Designing a nanobody against a Bacillota phosphoglycerate mutase

The target is a protein from Bacillota annotated as a phosphoglycerate mutase, and the sequence used here may be a single domain of it. The site is a largely hydrophobic helix with acidic residues at and just beyond one end, flanked by a strand and a second helix.

Target sequence: MERAIIYYAKTGLEATDHFVPELLEKYCKDNGYEIVAMLSEPASTEGVSFSMKYAIIGLNMEEDVNTIITLSKDMIGATDETVIDTLGKLSEYDIYVEDINGELEECYEMMYKEPVQESDIRGLVLDTVSKFYHNIRDGR

Starting nanobody: QLQLVESGGGLVQAGGSLRLSCTASGSTGGMGWFRQGPGKEREFVAYIRRSGSKTYYADSVKGRFTISRDNAKNTLYLQMNSLKSEDTAVYYCAALYKTEDFEFVWGKGTRVTVSS

Predicted starting complex, target first:
């Protein structure tokens, strides 16, 4: 069974904050994820806070968990720039984020378009994307 | 609330050694060392699981630094050998800690300056 951490940002609206974790738990159950931890914090313009990023990294090292499940791109950051920066930081530790809405796949594709030598990038991008996809989709 | 207190920082010549210590006020999960050099973001240095069974190192310190812990004393150590000027930074102790939610608790840091 694939292992995952649930992460979501709370809006302060009781109805929404109540149902989001239930949706994420159901998504994990339906997709064969074992939930290692559930993390939440108040939503902010920072997106995933500095402390929460390192809590995720610490759990990765403590529990050998590489997958974060969240609801949407907006849970990760307020702008595409913030989202890409956060995904980049987490990927340094082989931590990848999957969202129920399917919005983050495009962000990951965009992260690997920036130029270096094209031959080096193509080989690296294909290998990295294959490994990322394999790690996320390799349930059992 | 969990408190972390670092010690052992100071001025050392390149090629020298230092040992950092960090004492936690109570039980923790895994613990680690991070550092922040001048004008840089805080970066990972080393991490050790609560059990001590597995350790992790940044590539830049592998083979030179050794992380260890003594759970009976709630104390984390970092033995730093073959120090380079690039190792100059404030070193922060950190611990994974759970009350209702997981958090990463930080110490106030200890300064290490490596002179050439």
């Amino acid at each position: 069974m694939e292992r995952a951490i649930i992460y979501y940002a709370k809006t302060g609206l009781e109805a929404t904050d109540h149902f989001v974790p239930e949706l994420l738990e159901k998504y994990c159950k339906d997709n064969g994820y074992e939930i290692v931890a559930m993390l939440s914090e108040p939503a902010s313009t920072e997106g995933v806070s500095f402390s929460m990023k390192y809590a995720i990294i610490g759990l990765n090292m403590e529990e050998d968990v590489n997958t974060i499940i969240t609801l949407s791109k907006d849970m990760i950051g307020a702008t595409d720039e913030t989202v890409i920066d956060t995904l980049g930081k987490l990927s340094e530790y082989d931590i990848y984020v999957e969202d129920i809405n399917g919005e983050l796949e495009e962000c990951y594709e965009m992260m690997y378009k920036e130029p270096v030598q094209e031959s080096d990038i193509r080989g690296l991008v294909l290998d990295t994307v294959s490994k990322f996809y394999h790690n996320i989709r390799d349930g059992r | 609330q969990l408190q972390l207190v670092e010690s052992g920082g100071g001025l050392v010549q390149a090629g020298g050694s230092l040992r950092l210590s960090c004492t936690a006020s109570g039980s923790t999960g895994g613990m680690g060392w991070f550092r922040q050099g001048p004008g840089k973001e805080r970066e990972f240095v080393a991490y050790i699981r609560r059990s001590g069974s597995k350790t992790y190192y940044a590539d830049s310190v592998k083979g030179r630094f050794t992380i260890s812990r003594d759970n009976a004393k709630n104390t984390l150590y970092l033995q730093m050998n073959s120090l380079k000027s690039e190792d100059t930074a404030v070193y922060y102790c950190a611990a994974l800690y759970k009350t209702e939610d997981f958090e990463f608790v930080w110490g106030k840091g200890t300064r290490v300056t490596v002179s050439s």

Residues are numbered sequentially along each chain, without an antibody numbering scheme. Every structure here is a computational estimate, as is every gain, loss or neutral result, and none has been measured.

The target's helix runs from the aromatic F50 and Y54, past the small A55 and G58, to L59, M61 and the acidic E62. D64 follows in a loop, and A37 and L39 lie on the strand. The starting nanobody meets the aromatic end with F34, R42, F104 and W106, and the acidic end with G30, Y47, R49, R50 and K54. In each step a script makes substitutions in the baseline, meaning the best design so far.

Step 1, T55S/D101Y, scores below the baseline. Binder T55 has no lasting contact with the target, and D101, in the CDR3 loop, only grazes the target's M38 and S40. The variant cannot be placed reliably on the target, and such faint original contacts do not explain the loss. Neither substitution is kept.

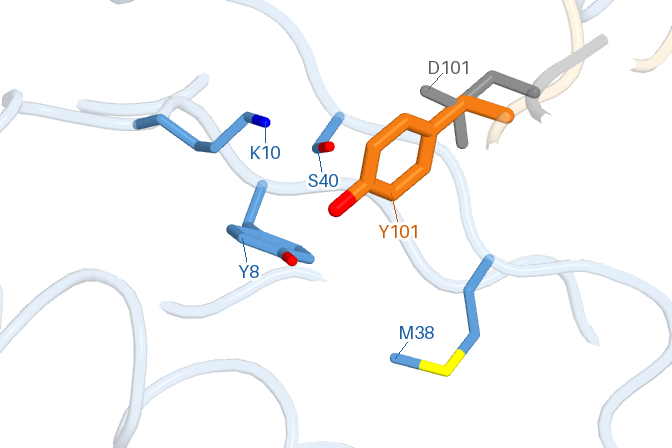
D101Y near target Y8, K10, M38 and S40, with the old side chain in gray, the new one in orange and the target's residues in blue. Here and below, any dashes link polar atoms that lie close in one sampled model; the discussion ignores those that don't recur across predictions.

Step 2 tries R49K/E100V, and computed binding goes down. Binder R49, in the CDR2 region, hydrogen bonds to the backbone of target M61 and E62 and forms a salt bridge with D64, while binder E100 stays out of the interface. The new pose is uncertain. Lysine keeps the charge but lacks arginine's flat array of hydrogen bond donors, which may be what this spot needs.

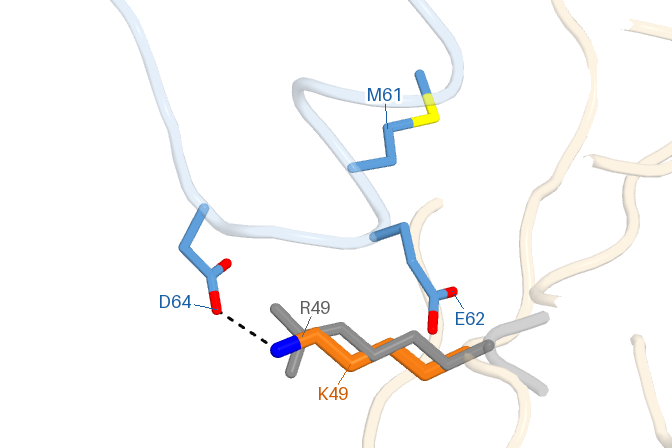
R49K beside target M61, E62 and D64.

In step 3, Y97W/F102W is predicted to be tolerated, ranking about level with the baseline. Binder position 97 makes no consistent contact with either ring. At 102, phenylalanine rests against target A37 and L59, whereas tryptophan meets L39 and L59, and binder L96 picks up a contact with target G58. This hydrophobic patch seems to have room for a larger ring, but without a gain the baseline stays as it is.

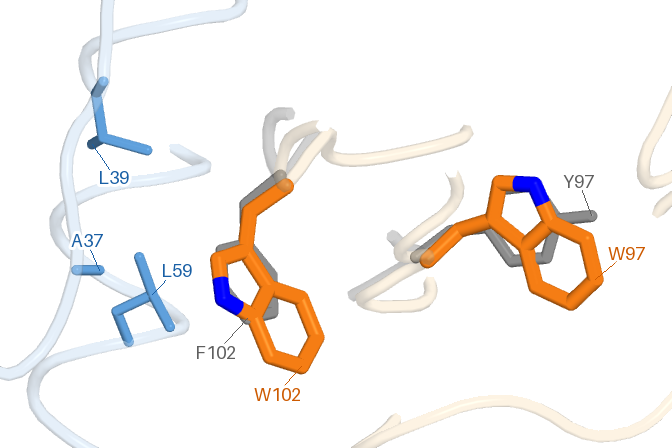
F102W and Y97W with target A37, L39 and L59.

Step 4, K54R/L96I, ranks far lower. In the baseline, binder K54 pairs with the charge of target D64, and binder L96, at the start of CDR3, lies against target L59 and E62. Both swaps look conservative, yet no dependable complex emerges. Isoleucine branches closer to the backbone than leucine and may fit the helix poorly, though the bulkier arginine could also contribute.

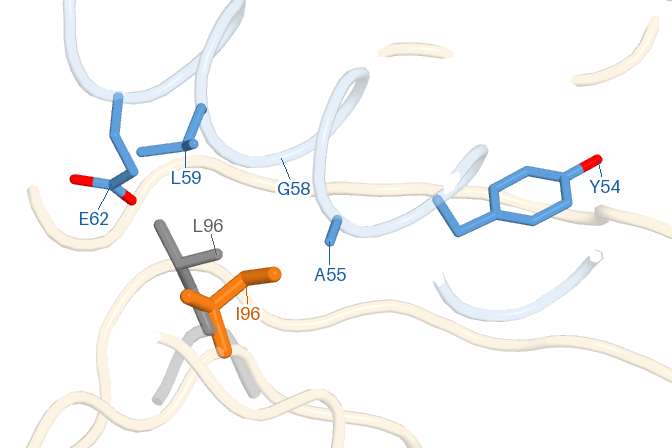
L96I among target Y54, A55, G58, L59 and E62.

L96F/F104Y, in step 5, is predicted to be highly damaging. It puts a rigid ring where binder L96 meets target L59 and E62, and adds a hydroxyl to F104, which sits against target Y54 and A55. The new contacts cannot be trusted, but crowding at 96 and partial burial of a polar group at 104 are both plausible costs.

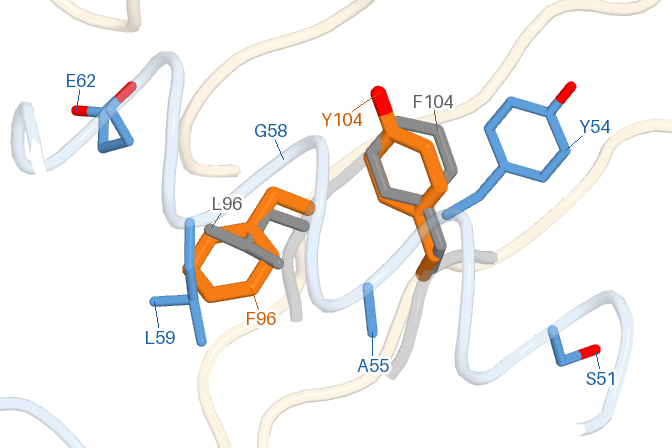
F104Y and L96F along target S51, Y54, A55, G58, L59 and E62.

Step 6 combines D101Y/F104L and scores far below the baseline, with no clear binding position. Leucine offers target Y54 and A55 less flat surface than phenylalanine does. The drop is larger than in step 1, which also contains D101Y, so suspicion falls on F104L, although it is not tested alone.

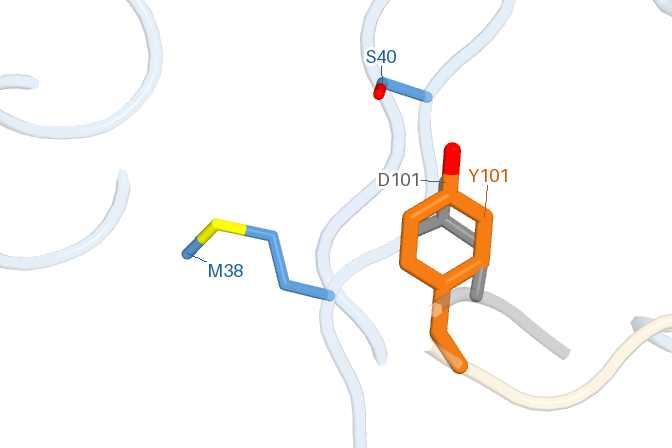
D101Y near target M38 and S40, with the variant laid onto the baseline's pose.

With Y47L/L96V in step 7, computed binding goes down sharply. Binder Y47 covers target G58, M61 and E62, and hydrogen bonds to E62 and the backbone of G58. Leucine cannot make those bonds, and valine at 96 has less reach toward target L59. Either could loosen the fit around the helix, but the modelled complex is too uncertain to tell.

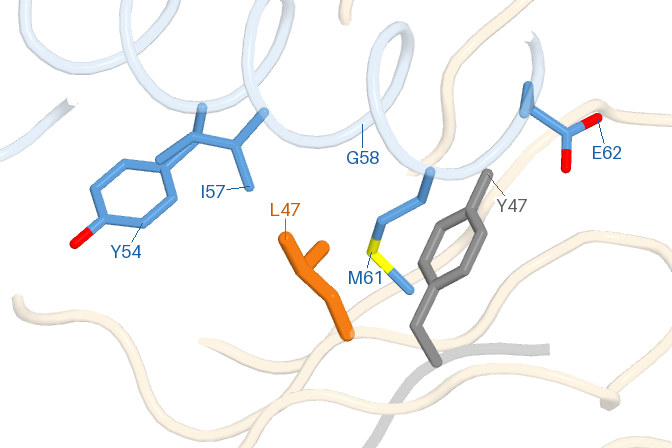
Y47L facing target Y54, I57, G58, M61 and E62.

Step 8, L96M/E103K, is predicted to be very harmful. Binder E103 only brushes target A55, so disturbing the contact of binder L96 with target L59 and E62 is the more direct explanation. Still, reversing a charge could alter the whole CDR3 loop, and there is no trustworthy pose to settle the matter.

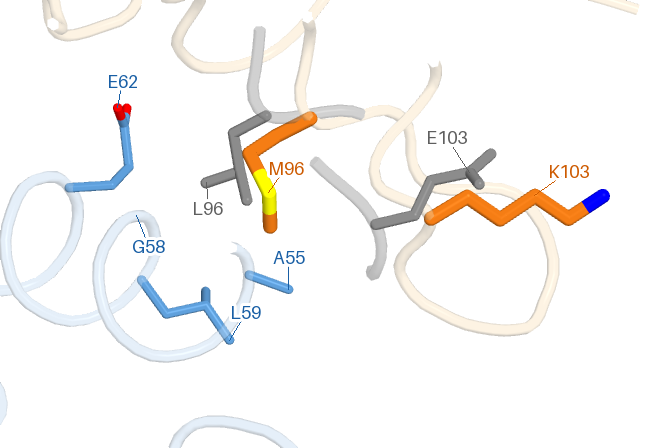
L96M and E103K with target A55, G58, L59 and E62.

Step 9 brings Y47W/L96I, which ranks far lower and leaves the nanobody's placement unresolved. Tryptophan is aromatic, but it is wider than tyrosine and lacks the hydroxyl suited to bonding with target G58 and E62. L96I also appears in the large loss of step 4, so the blame cannot be pinned on position 47.

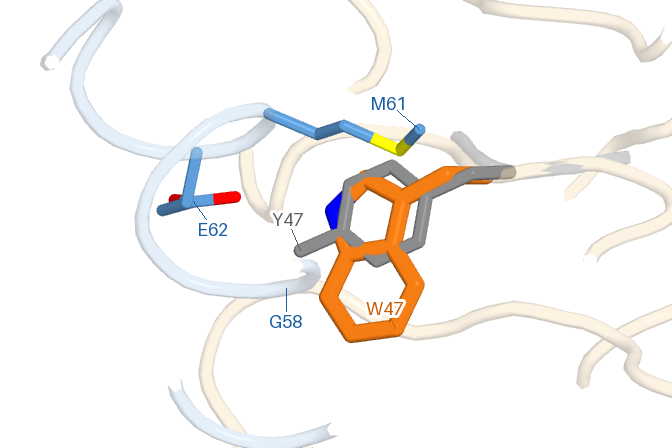
Y47W next to target G58, M61 and E62.

In step 10, R49H/R50K scores far below the baseline. Binder R50 bonds to target E62 through its backbone, which lysine could in principle do too. Histidine at 49 is short and mostly uncharged, making it a poor stand-in for an arginine that spans the target's M61 backbone and D64. That is the likelier cause, though no reliable structure confirms it.

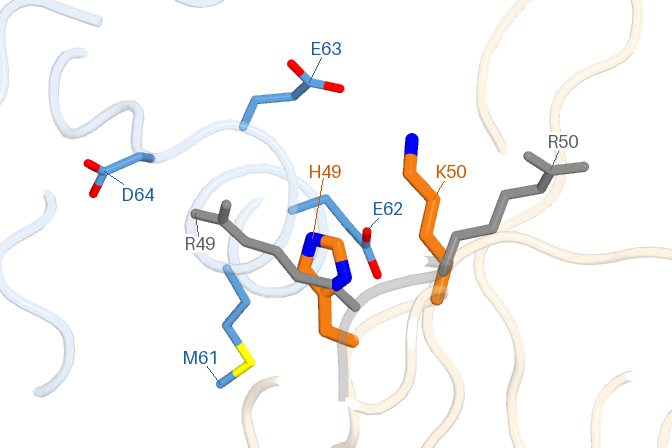
R49H and R50K by target M61, E62, E63 and D64.

G30R/R49H, in step 11, is predicted to be severely damaging, and its orientation on the target is unclear. Binder G30, in CDR1, comes close enough to target E62 for a backbone hydrogen bond, so a long side chain may be hard to fit. The new positive charge near the acidic patch does not rescue a design lacking R49.

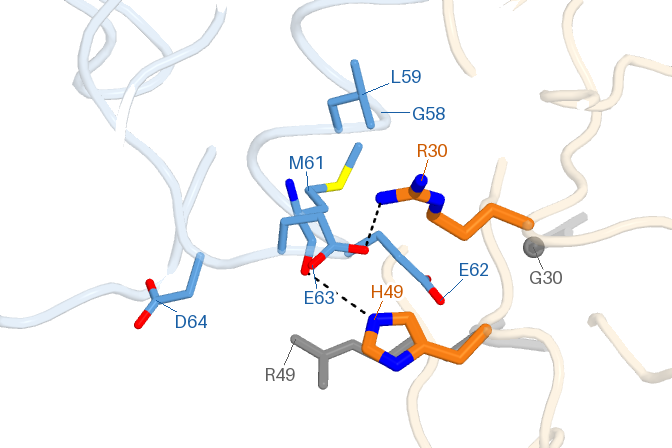
R49H and G30R with target G58, L59, M61, E62, E63 and D64.

Step 12 makes R49F/Y56V, and computed binding goes down steeply. Binder Y56 leans on target M61 and, like R49, hydrogen bonds to its backbone. Neither new side chain can form such bonds or pair with target D64, which probably explains why the variant finds no convincing position.

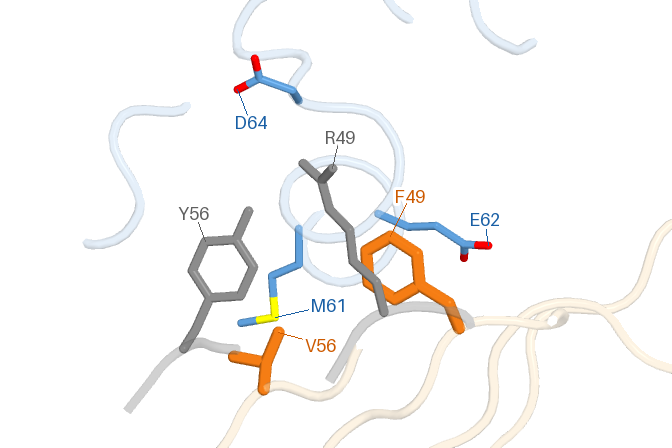
R49F and Y56V opposite target M61, E62 and D64.

Step 13, R50N/Y56Q, ranks lower. The backbone bond from binder position 50 to target E62 need not depend on the side chain. Glutamine at 56 can still hydrogen bond but has no ring to lay against target M61. Lost packing is a reasonable guess, with the new geometry in doubt. The starting design remains the baseline.

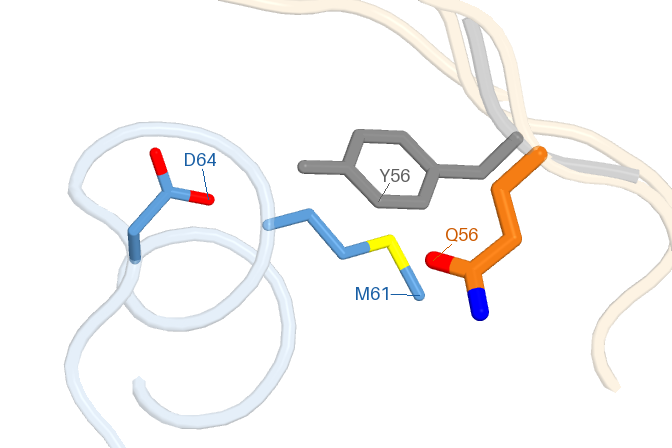
Y56Q beside target M61 and D64.

Step 14 tests E103F/F104V, which is predicted to be strongly harmful and yields no well-defined complex. Valine is probably too short to cover target Y54 and A55 as binder F104 does. A new ring at 103, a position with only a glancing contact to A55, does not appear to compensate.

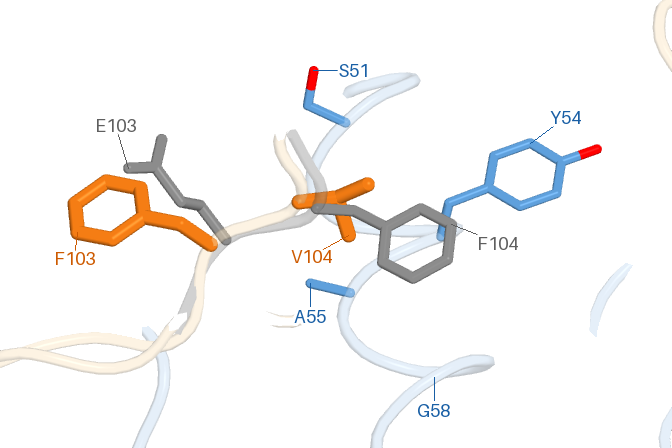
F104V and E103F near target S51, Y54, A55 and G58, with the variant laid onto the baseline's pose.

Step 15, G29Y/F104M, scores far above the baseline. Binder G29 has no lasting target contact, whereas the new tyrosine lies against target E62. Methionine at 104 keeps the contact with target Y54, though A55 drops out in this model. The added CDR1 surface looks like the source of the gain, with methionine perhaps long enough to stand in for the ring, but the two effects are not separated. Both substitutions enter the new baseline.

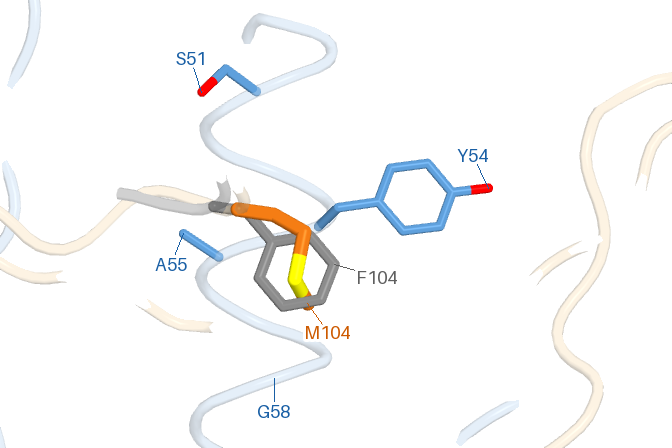
F104M with target S51, Y54, A55 and G58.

In step 16, R49Q/Y56V ranks lower than this baseline. Binder Q49 still touches target E62 and bonds to its backbone, but loses the bond to M61 and the salt bridge with D64. V56 stays against target M61 without the hydrogen bonds that Y56 makes in this baseline to M61 and D64. Elsewhere, binder M104 and W106 gain contacts with target A55 and S51, while binder R42 loses its backbone bond to target Y54. The thinner polar network probably accounts for the decline, and the pair is dropped.

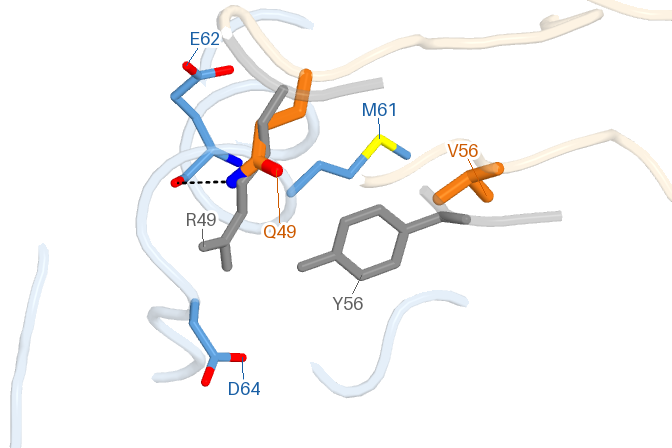
R49Q and Y56V alongside target M61, E62 and D64.

Step 17, Y47M/F102W, is predicted to be highly advantageous. Binder M47 gives up tyrosine's hydrogen bond to target E62 and settles against Y54, I57 and M61, a hydrophobic stretch that suits a flexible, nonpolar chain. W102 covers target A37, L39 and L59, as F102 does in the baseline.

The pose also shifts. Binder F44 moves from target M61 and Y93 to Y54, binder F34 reaches target F50, and binder R49 comes to rest against M61, while R42 loses its backbone bond to Y54. Since F102W is part of a neutral pair in step 3, Y47M and the reseating seem the likelier cause, although the background differs. Both substitutions are carried forward.

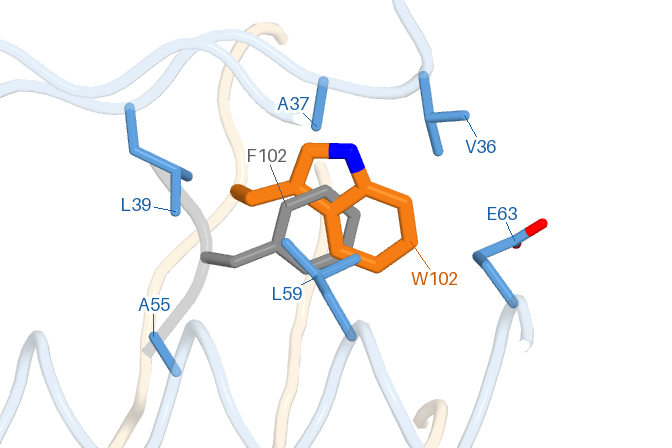
F102W among target V36, A37, L39, A55, L59 and E63.

With G30A/M104F in step 18, computed binding goes up. Binder A30 keeps the backbone bond to target E62 and adds close contact with G58 and E62, suggesting a gap that a methyl group can fill. The restored F104 touches target S51 as well as Y54 and A55. Binder M47 loses contact with target I57, and binder W106 no longer presses against S51. Either substitution could supply the gain, and both are kept.

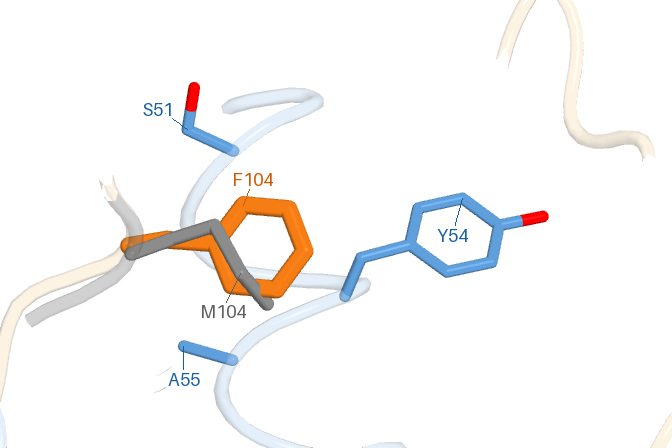
M104F beside target S51, Y54 and A55.

The best design overall is the one from step 18. It differs from the start by G29Y/G30A/Y47M/F102W, ranks far higher, and has a confidently predicted interface.

Final nanobody: QLQLVESGGGLVQAGGSLRLSCTASGSTYAMGWFRQGPGKEREFVAMIRRSGSKTYYADSVKGRFTISRDNAKNTLYLQMNSLKSEDTAVYYCAALYKTEDWEFVWGKGTRVTVSS

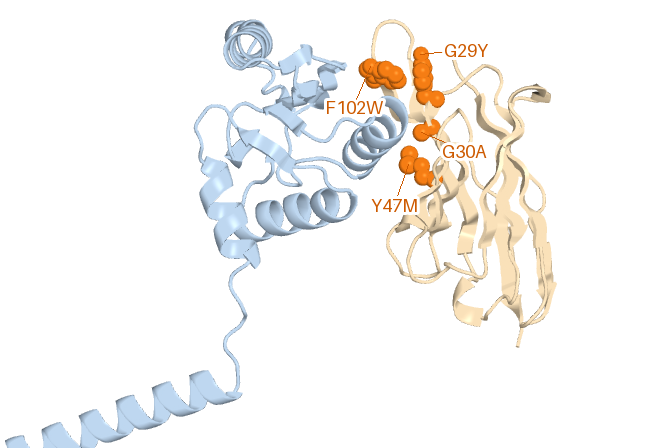
The whole final complex, with the target in pale blue, the binder in pale orange and the side chains that differ from the start as orange spheres.

Because the substitutions all come in pairs, what this target wants at any one position is an inference. At its acidic end, the predictions favor arginine at binder position 49, bonding to the target's M61 backbone and joining binder K54 in salt bridges to D64. They also favor tyrosine at 56, which ends up against target I57, M61 and Y93 with a hydrogen bond to N60. Around target E62, the preferred CDR1 has a ring at 29 and a small alanine at 30, with backbone bonds from binder positions 30 and 50.

Along the rest of the site, the predictions favor well-fitted hydrophobic side chains. These are leucine at binder position 96 against target A55, G58 and L59, methionine at 47 over G58 and M61, and either phenylalanine or tryptophan at 102 by the strand. Position 104 suits phenylalanine, or possibly methionine, and together with binder F34, R42, F44 and W106 it covers the target's F50 and Y54.

The changes to avoid are those found only in lower-ranked designs, above all replacing L96 or R49, even with a close chemical relative, removing the ring at 56, and putting leucine, valine or tyrosine at 104.